# Nanobody variants against a carrier domain-containing protein

The target was a carrier domain-containing protein, or possibly one domain of it: MTPAEIRDEILDILEDISPDDDLENLDDAKPFREQLELDSMDFLDIVMELRKRHRVQIPEEDYGNLASMSSTVSYLEPKMKDIVKS

The starting nanobody, numbered sequentially along its chain, was: EVQLVESGGGVVQPGGSLRLSCAASGFTFSNYYMYWYRQAAGIERELIASITTRGTAFYVDSVKGRFTISRDNSENTMYLQMNSLRAEDTGLYYCAAIDRRRKPSLNDDDDLYWGQGTLVTVSS

In silico complex, binder last:
Amino acid sequence: MTPAEIRDEILDILEDISPDDDLENLDDAKPFREQLELDSMDFLDIVMELRKRHRVQIPEEDYGNLASMSSTVSYLEPKMKDIVKS
Amino acid sequence: EVQLVESGGGVVQPGGSLRLSCAASGFTFSNYYMYWYRQAAGIERELIASITTRGTAFYVDSVKGRFTISRDNSENTMYLQMNSLRAEDTGLYYCAAIDRRRKPSLNDDDDLYWGQGTLVTVSS
Repeated sequence: MTPAEIRDEILDILEDISPDDDLENLDDAKPFREQLELDSMDFLDIVMELRKRHRVQIPEEDYGNLASMSSTVSYLEPKMKDIVKS
Repeated sequence: EVQLVESGGGVVQPGGSLRLSCAASGFTFSNYYMYWYRQAAGIERELIASITTRGTAFYVDSVKGRFTISRDNSENTMYLQMNSLRAEDTGLYYCAAIDRRRKPSLNDDDDLYWGQGTLVTVSS
């Protein structure tokens, strides 16, 4: 998946987790928690949804990379490079 | 009890087609993410296609454009249509599944239900 496709995938996951938040105006460089009403359980739901959808494993030591859209996409790109969306 | 049974494997010439089925029972099929894996001799089992509960499909590069994953929730069945088969497509093909609502466990590597596999042989 390209970085743009990964970004769209993360937005789709966020819509499932936080359907009342405005994702259209998301600033990719800012932490999610500064822009969205996410609790600590919602964060774990993102990690688990990536595992369930794409079999992507994210060890706990890497969770700090998932703080913003930009850092999340950069972290996931090498793990998802060989996945192609239909 | 969750059960997955693959069928439709066989021997086919290069350029040929096969359609695999994965019949599911013992769970609410529409709540499950579904997968096709394959395993050639001497290598690790590899994910080749997946389909979400809403029918969105994903593929690895090597099969995109040749293979199509689909699901029929009314028949509790997932399919893999394989076209333009090549010798390197030879292997055991497994279906796998996970409930989209499942919470994490301590064992990160063993969260899928598996079928027994169906053999596909592509030879001239």

All structures and outcomes here were computed predictions, and none was confirmed by experiment.

## CDR1 and CDR2 at the target's helix and C-terminal strand

Following Y33F+Y35D, the target was predicted to be bound worse than by the starting nanobody, which remained the working design. In CDR1, Y33 had hydrogen-bonded to target E49 and rested against target K52 and R53. Binder Y35 had bonded to the backbone of target K52 and leaned on target R55. The variant could not be placed reliably, so its contacts were unknown, although phenylalanine lacks the hydroxyl needed for the bond to target E49.

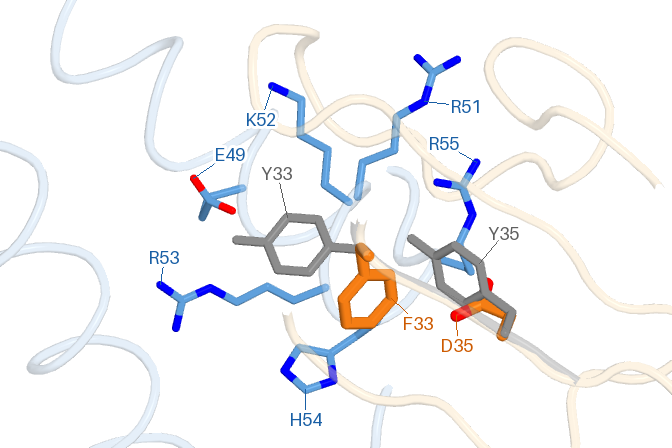
Y33F+Y35D laid onto the earlier pose near target E49 and R51 to R55, with old side chains gray, new ones orange and target residues blue. The close-ups each come from a single predicted structure, whose polar contacts are dashed; only those that persist from model to model count as bonds in the text.

Predicted binding after S50D+Y59G+R102A improved greatly, and this variant became the working design. In CDR2, D50 hydrogen-bonded to target H54, where serine had only grazed target R53. Binder G59 kept the backbone bond to target V84 but gave up tyrosine's contact with target S86, and framework D61 no longer sat near the like-charged target D82. In CDR3, A102 kept the backbone bond to target K52. Less charge repulsion near target K52 and D82 may have helped, but no single edit could be credited.

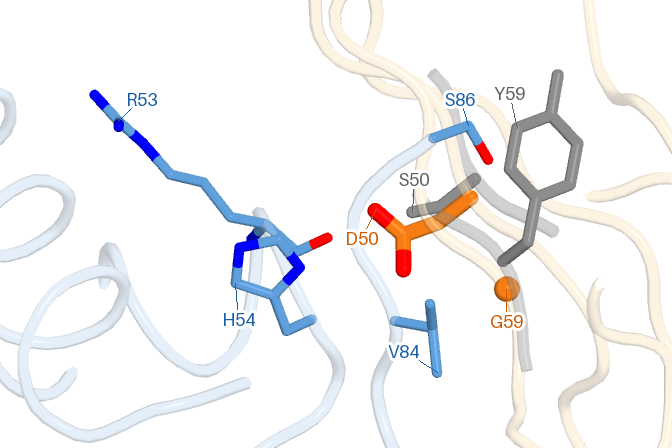
Y59G and S50D with target R53, H54, V84 and S86.

F58S+L106I was evaluated next and was modelled to bind far more weakly than the working design. Binder F58 had nestled among target M1, H54, I83 and K85, while L106 in CDR3 had covered target L44 and M48. No dependable pose emerged. Serine was probably too small and polar to replace the ring, though the isoleucine may have contributed.

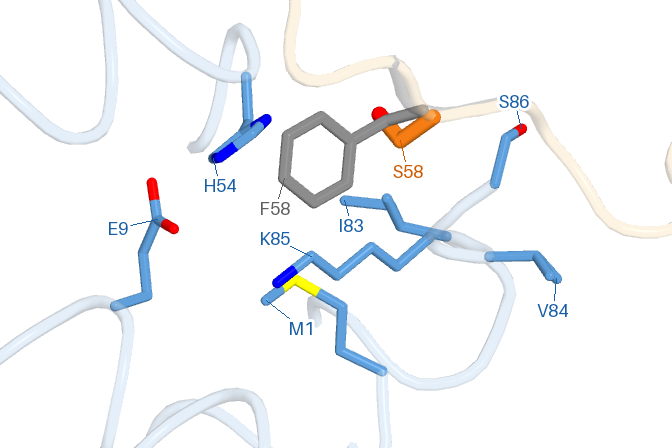
F58S laid onto the earlier pose among target M1, E9, H54 and I83 to S86.

Had Y33R+R101Y been adopted, the expected hold on the target would have been much weaker. Binder Y33 had hydrogen-bonded to target E49 and R53 and lain against target K52, which binder R101 only brushed. The new complex was uncertain, but an arginine at position 33 would plausibly be repelled by target K52 and R53.

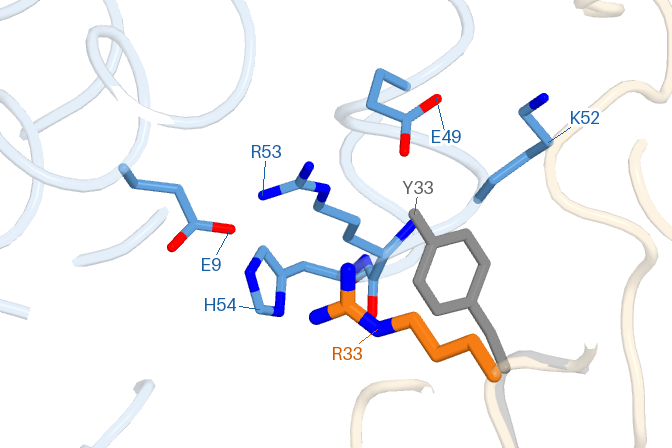
Y33R laid onto the earlier pose beside target E49, K52, R53 and H54.

The Y33N+P104L change seemed to hurt predicted binding badly. It removed both the CDR1 ring lying on the target helix and a CDR3 proline that touched target M48. Without a trustworthy pose, lost aromatic packing and a looser loop remained only possible explanations.

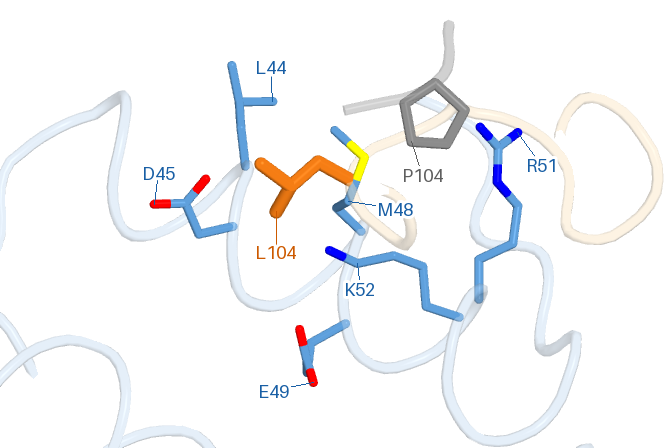
P104L laid onto the earlier pose near target L44, M48, R51 and K52.

## Backbone contacts and their neighbours in CDR2 and CDR3

Following A57S+R100Q, the target was computed to be bound worse than by the working design. Both backbone bonds survived, from binder position 57 to target S86 and from binder position 100 to target K52. Elsewhere, binder D50 lost its bond to target H54, but the contacts at the edited sites did not explain the decline.

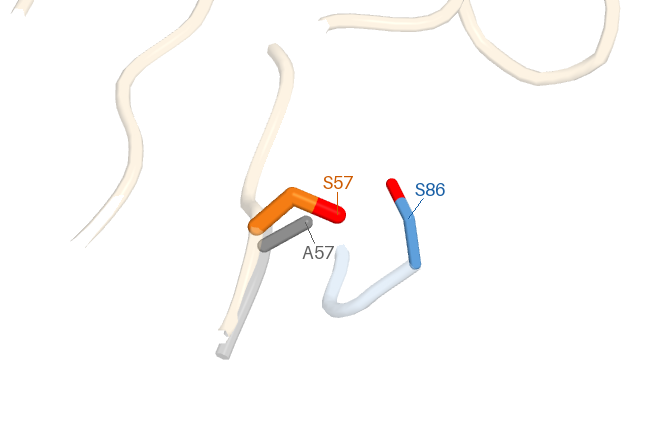
A57S beside target S86.

Modelled binding after D50S+R101H improved, and both edits entered the working design. The restored serine gave up the bond to target H54 and only skimmed target R53, so that bond was apparently dispensable. Binder H101, like the arginine before it, hardly reached target K52. Less positive charge near that lysine may have helped, although the two edits were not separated.

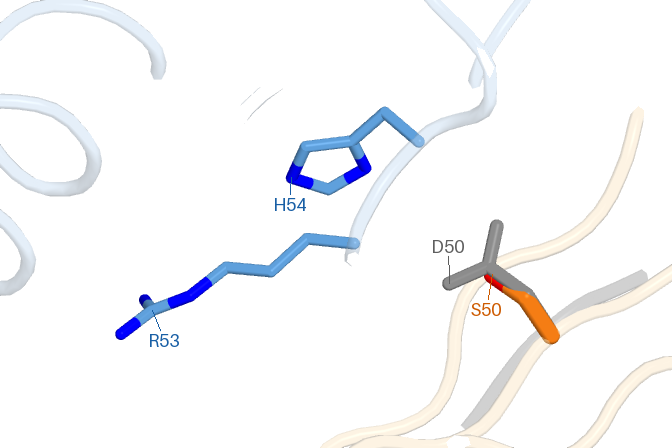
D50S with target R53 and H54.

On evaluation, G59Y+L112P was predicted to bind far more weakly than the working design. Binder G59 had paired its backbone with target V84, and L112 in CDR3 had rested on target R55. The variant had no reliable placement. Proline may have distorted the end of CDR3, and the returning tyrosine could also have carried a cost.

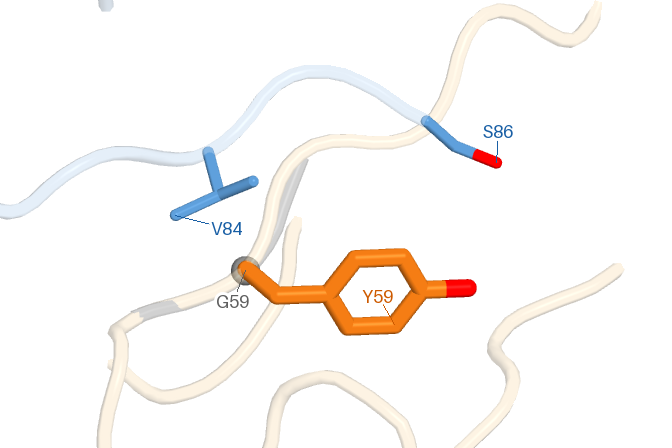
G59Y with target V84 and S86.

## The helix face around target K52 and its charged flanks

Had Y33D+I98V been adopted, the modelled grip on the target would have been much weaker. Binder Y33 had bonded to target E49 and covered target K52 and R53, with I98 of CDR3 also against that lysine. The new contacts could not be established. Aspartate offers little packing surface and might have been repelled by target E49.

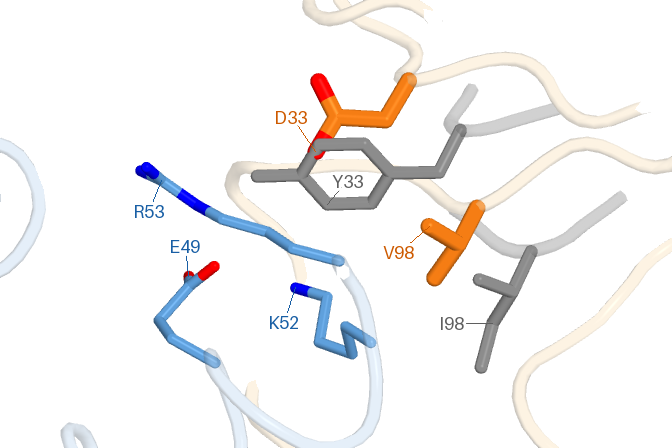
Y33D+I98V with target E49, K52 and R53.

The Y33N+D108G change appeared to do severe harm to computed binding. Binder N33 reached the backbone of target K52 but lost tyrosine's packing and its bond to target E49. In CDR3, G108 retained the backbone bond to target R51, while K103 and P104 gained contacts with target M48 and K52, respectively. The missing ring was a likely cause, though removing an acidic side chain near target R51 may also have mattered.

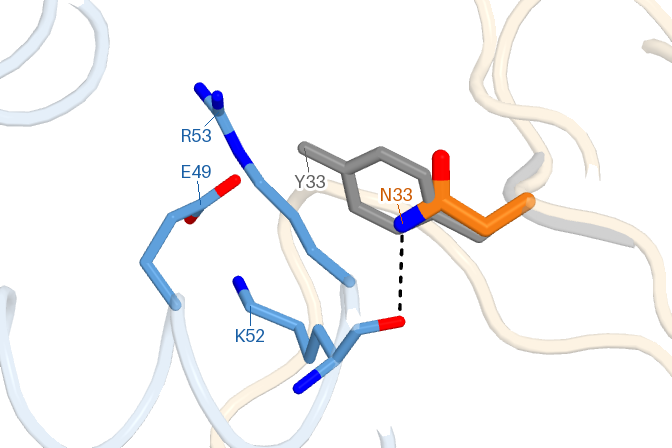
Y33N with target E49, K52 and R53.

Following A102R+P104L, the target was expected to be bound worse than by the working design. Binder R102 kept the backbone bond to target K52, and L104 spread beyond target M48 to target R51 and K52. However, binder I98 and L106 lost their packing on target K52 and M48, respectively, and binder D111 lost its salt bridge to target R55. The wider local contact seemed to come at the expense of the rest of CDR3.

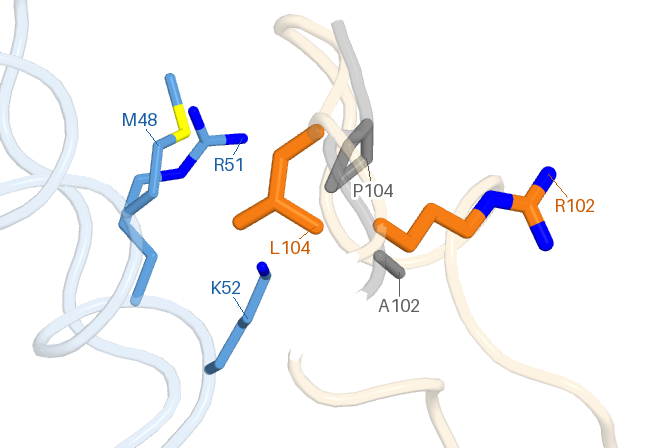
A102R+P104L with target M48, R51 and K52.

Predicted binding after R54N+D111W deteriorated sharply. R54 in CDR2 had formed salt bridges with target D12 and D16, and D111 in CDR3 with target R51 and R55. Neither replacement held a consistent contact. New links from binder Y37 to target R55 and from binder R100 to target D16 apparently could not make up for the lost charge pairs.

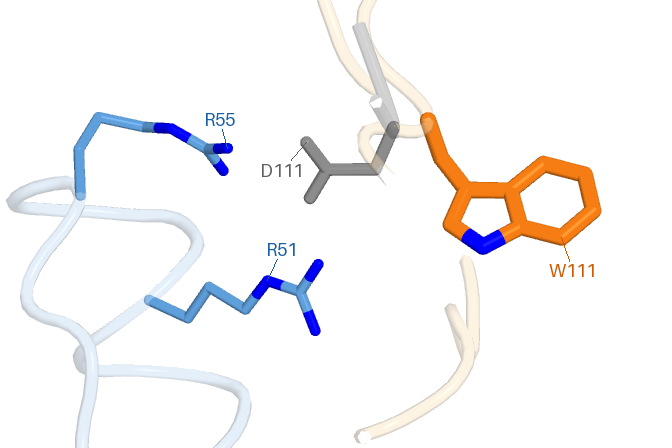
D111W with target R51 and R55.

## The CDR2 strand and the CDR3 packing surface

Evaluation of T56Q+F58Y predicted stronger binding than the working design, and both edits were carried forward. Threonine had scarcely met target K85, whereas binder Q56 lay against it and bonded to the backbone of target S86. Binder Y58 kept the ring's contacts and added packing and a hydrogen bond to target E9, a natural partner for a hydroxyl. Elsewhere, binder S50 bonded to the backbone of target R53, and CDR3 gained packing on target M48 and K52 while losing salt bridges to target D45 and R51. Either edit could have driven the gain.

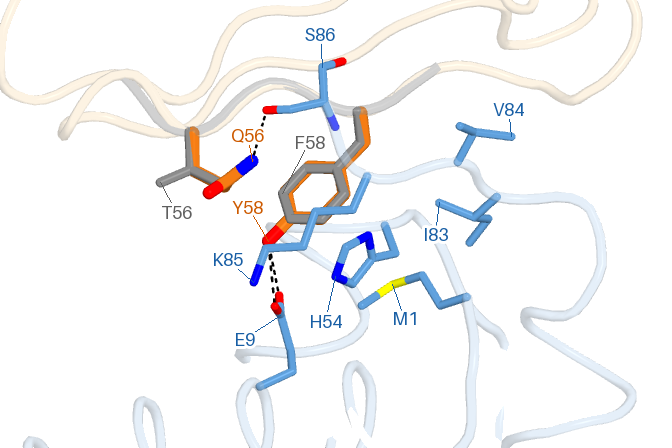
T56Q+F58Y with target M1, E9, H54 and I83 to S86.

The I98V+L112I change seemed to hurt modelled binding. Binder V98 still touched target K52, but I112 barely reached target R55, on which leucine had rested. Binder K103, P104 and L106 each lost a contact with the target helix. This suggested that the seating of CDR3 depended on side-chain shape as well as hydrophobicity.

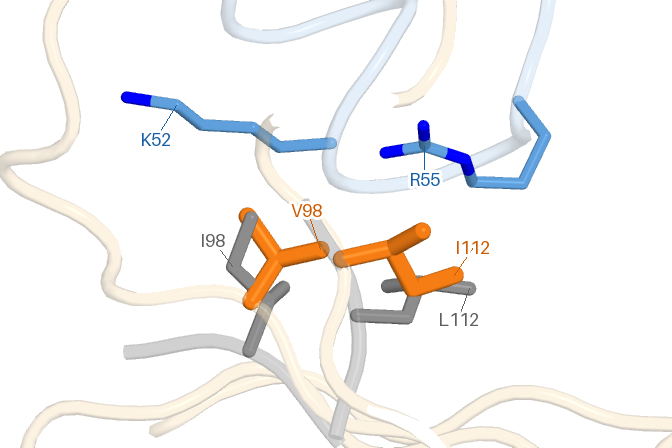
I98V+L112I with target K52 and R55.

Following Y33L+L106V+D111A, the target was predicted to be bound far worse than by the working design. Binder Y33 had bonded to target E49, binder L106 had covered target V47, M48 and R51, and binder D111 had paired with target R55. No credible pose was obtained. The replacements lacked the hydroxyl, the reach and the charge, respectively, and any of those losses could have counted.

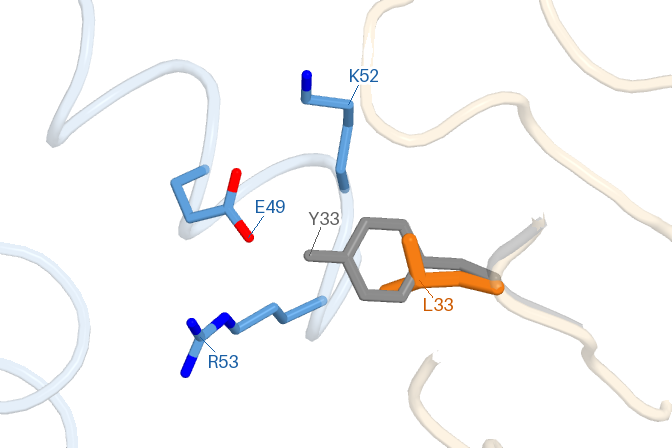
Y33L laid onto the earlier pose beside target E49, K52 and R53.

Had Q56G+D99E been adopted, the target would have been held more weakly, according to the prediction. Glycine lost glutamine's contacts with target K85 and S86, while binder E99 remained as peripheral to target K52 as aspartate had been. Salt bridges to target D16, D45 and R51 appeared, but binder K103 and P104 lost some helix packing. The missing glutamine was the more direct explanation, though it was not tested alone.

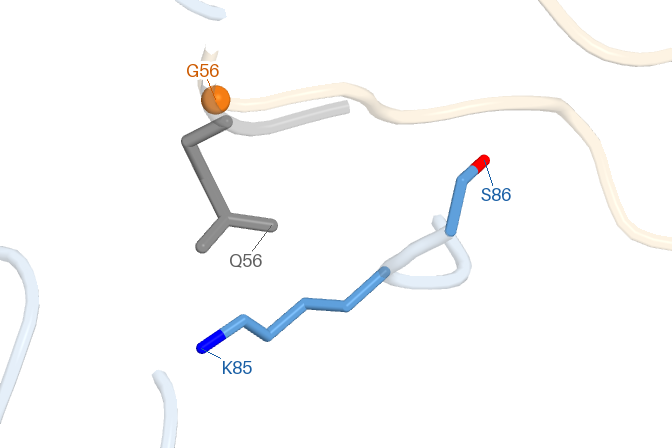
Q56G with target K85 and S86.

Computed binding after Y35L+Y58A deteriorated. Binder L35 still leaned on target R55 but could not bond to the backbone of target K52. Binder A58 lost target M1 and E9 and only grazed target H54 and the C-terminal residues, while binder Q56 slipped off target K85. Contacts gained with target D16, E49 and R53 seemingly did not make up for the two tyrosines.

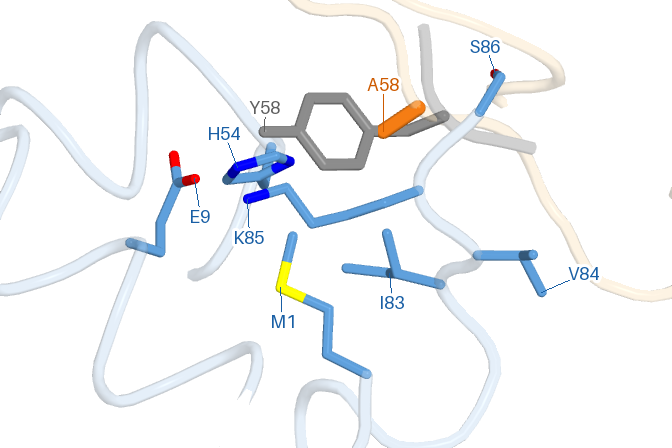
Y58A with target M1, E9, H54 and I83 to S86.

When G59W+I98Q was evaluated, its predicted binding was far weaker than that of the working design. Binder W59 kept the backbone bond to target V84 and added contact with target S86, and binder Q98 still lay against target K52. Despite some gains elsewhere, binder Y33, P104 and L106 lost packing on target R53, K52 and R51, respectively. Bulk at position 59 or polarity at 98 may have shifted the fit, but the contacts did not clearly explain so large a drop.

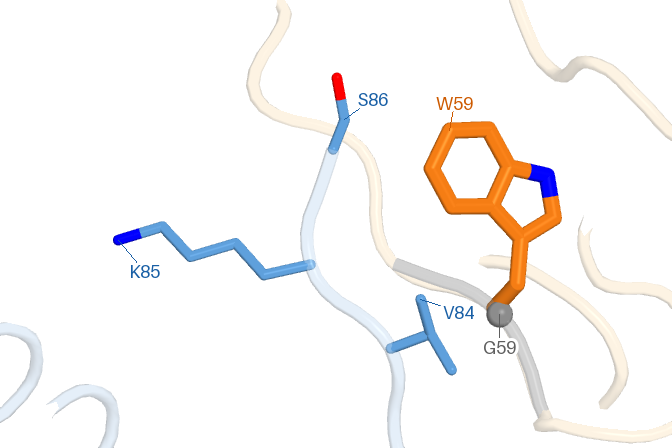
G59W with target V84, K85 and S86.

## The whole interface

The best design carried T56Q+F58Y+Y59G+R101H+R102A relative to the start. It had a confidently modelled interface and was predicted to bind far better than the starting nanobody.

Its sequence was: EVQLVESGGGVVQPGGSLRLSCAASGFTFSNYYMYWYRQAAGIERELIASITTRGQAYGVDSVKGRFTISRDNSENTMYLQMNSLRAEDTGLYYCAAIDRHAKPSLNDDDDLYWGQGTLVTVSS

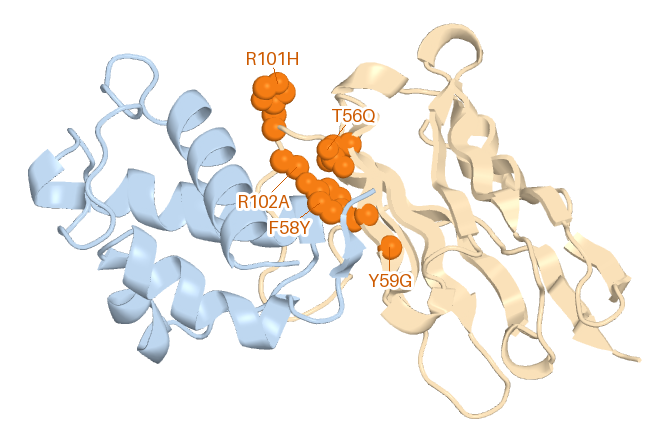
The whole final complex, with the target pale blue, the binder pale orange and side chains that differ from the start as orange spheres.

Because edits always came in groups, the preferences at single positions were inferences. On the target helix, the predictions favored binder tyrosines at 33 and 35, which combined packing with hydrogen bonds to target E49 and K52. Every variant that replaced binder Y33 fared worse. In CDR3, they favored nonpolar I98, P104, L106 and L112 against the stretch from target V47 to R55, with histidine and alanine in place of arginines at 101 and 102, near target K52. Complementary charges flanked this surface, with binder R54 facing target D12, and binder D109 and D111 facing the basic patch of target R51 and R55.

Along the target's C-terminal residues, the predictions favored backbone pairing through binder A57 and G59, a long polar glutamine at 56, and an aromatic ring at 58, preferably a tyrosine reaching target E9. They disfavored variants that stripped these aromatic rings, placed bulk at binder position 59, reshaped the nonpolar side chains of CDR3, or removed the charges of binder R54 and D111.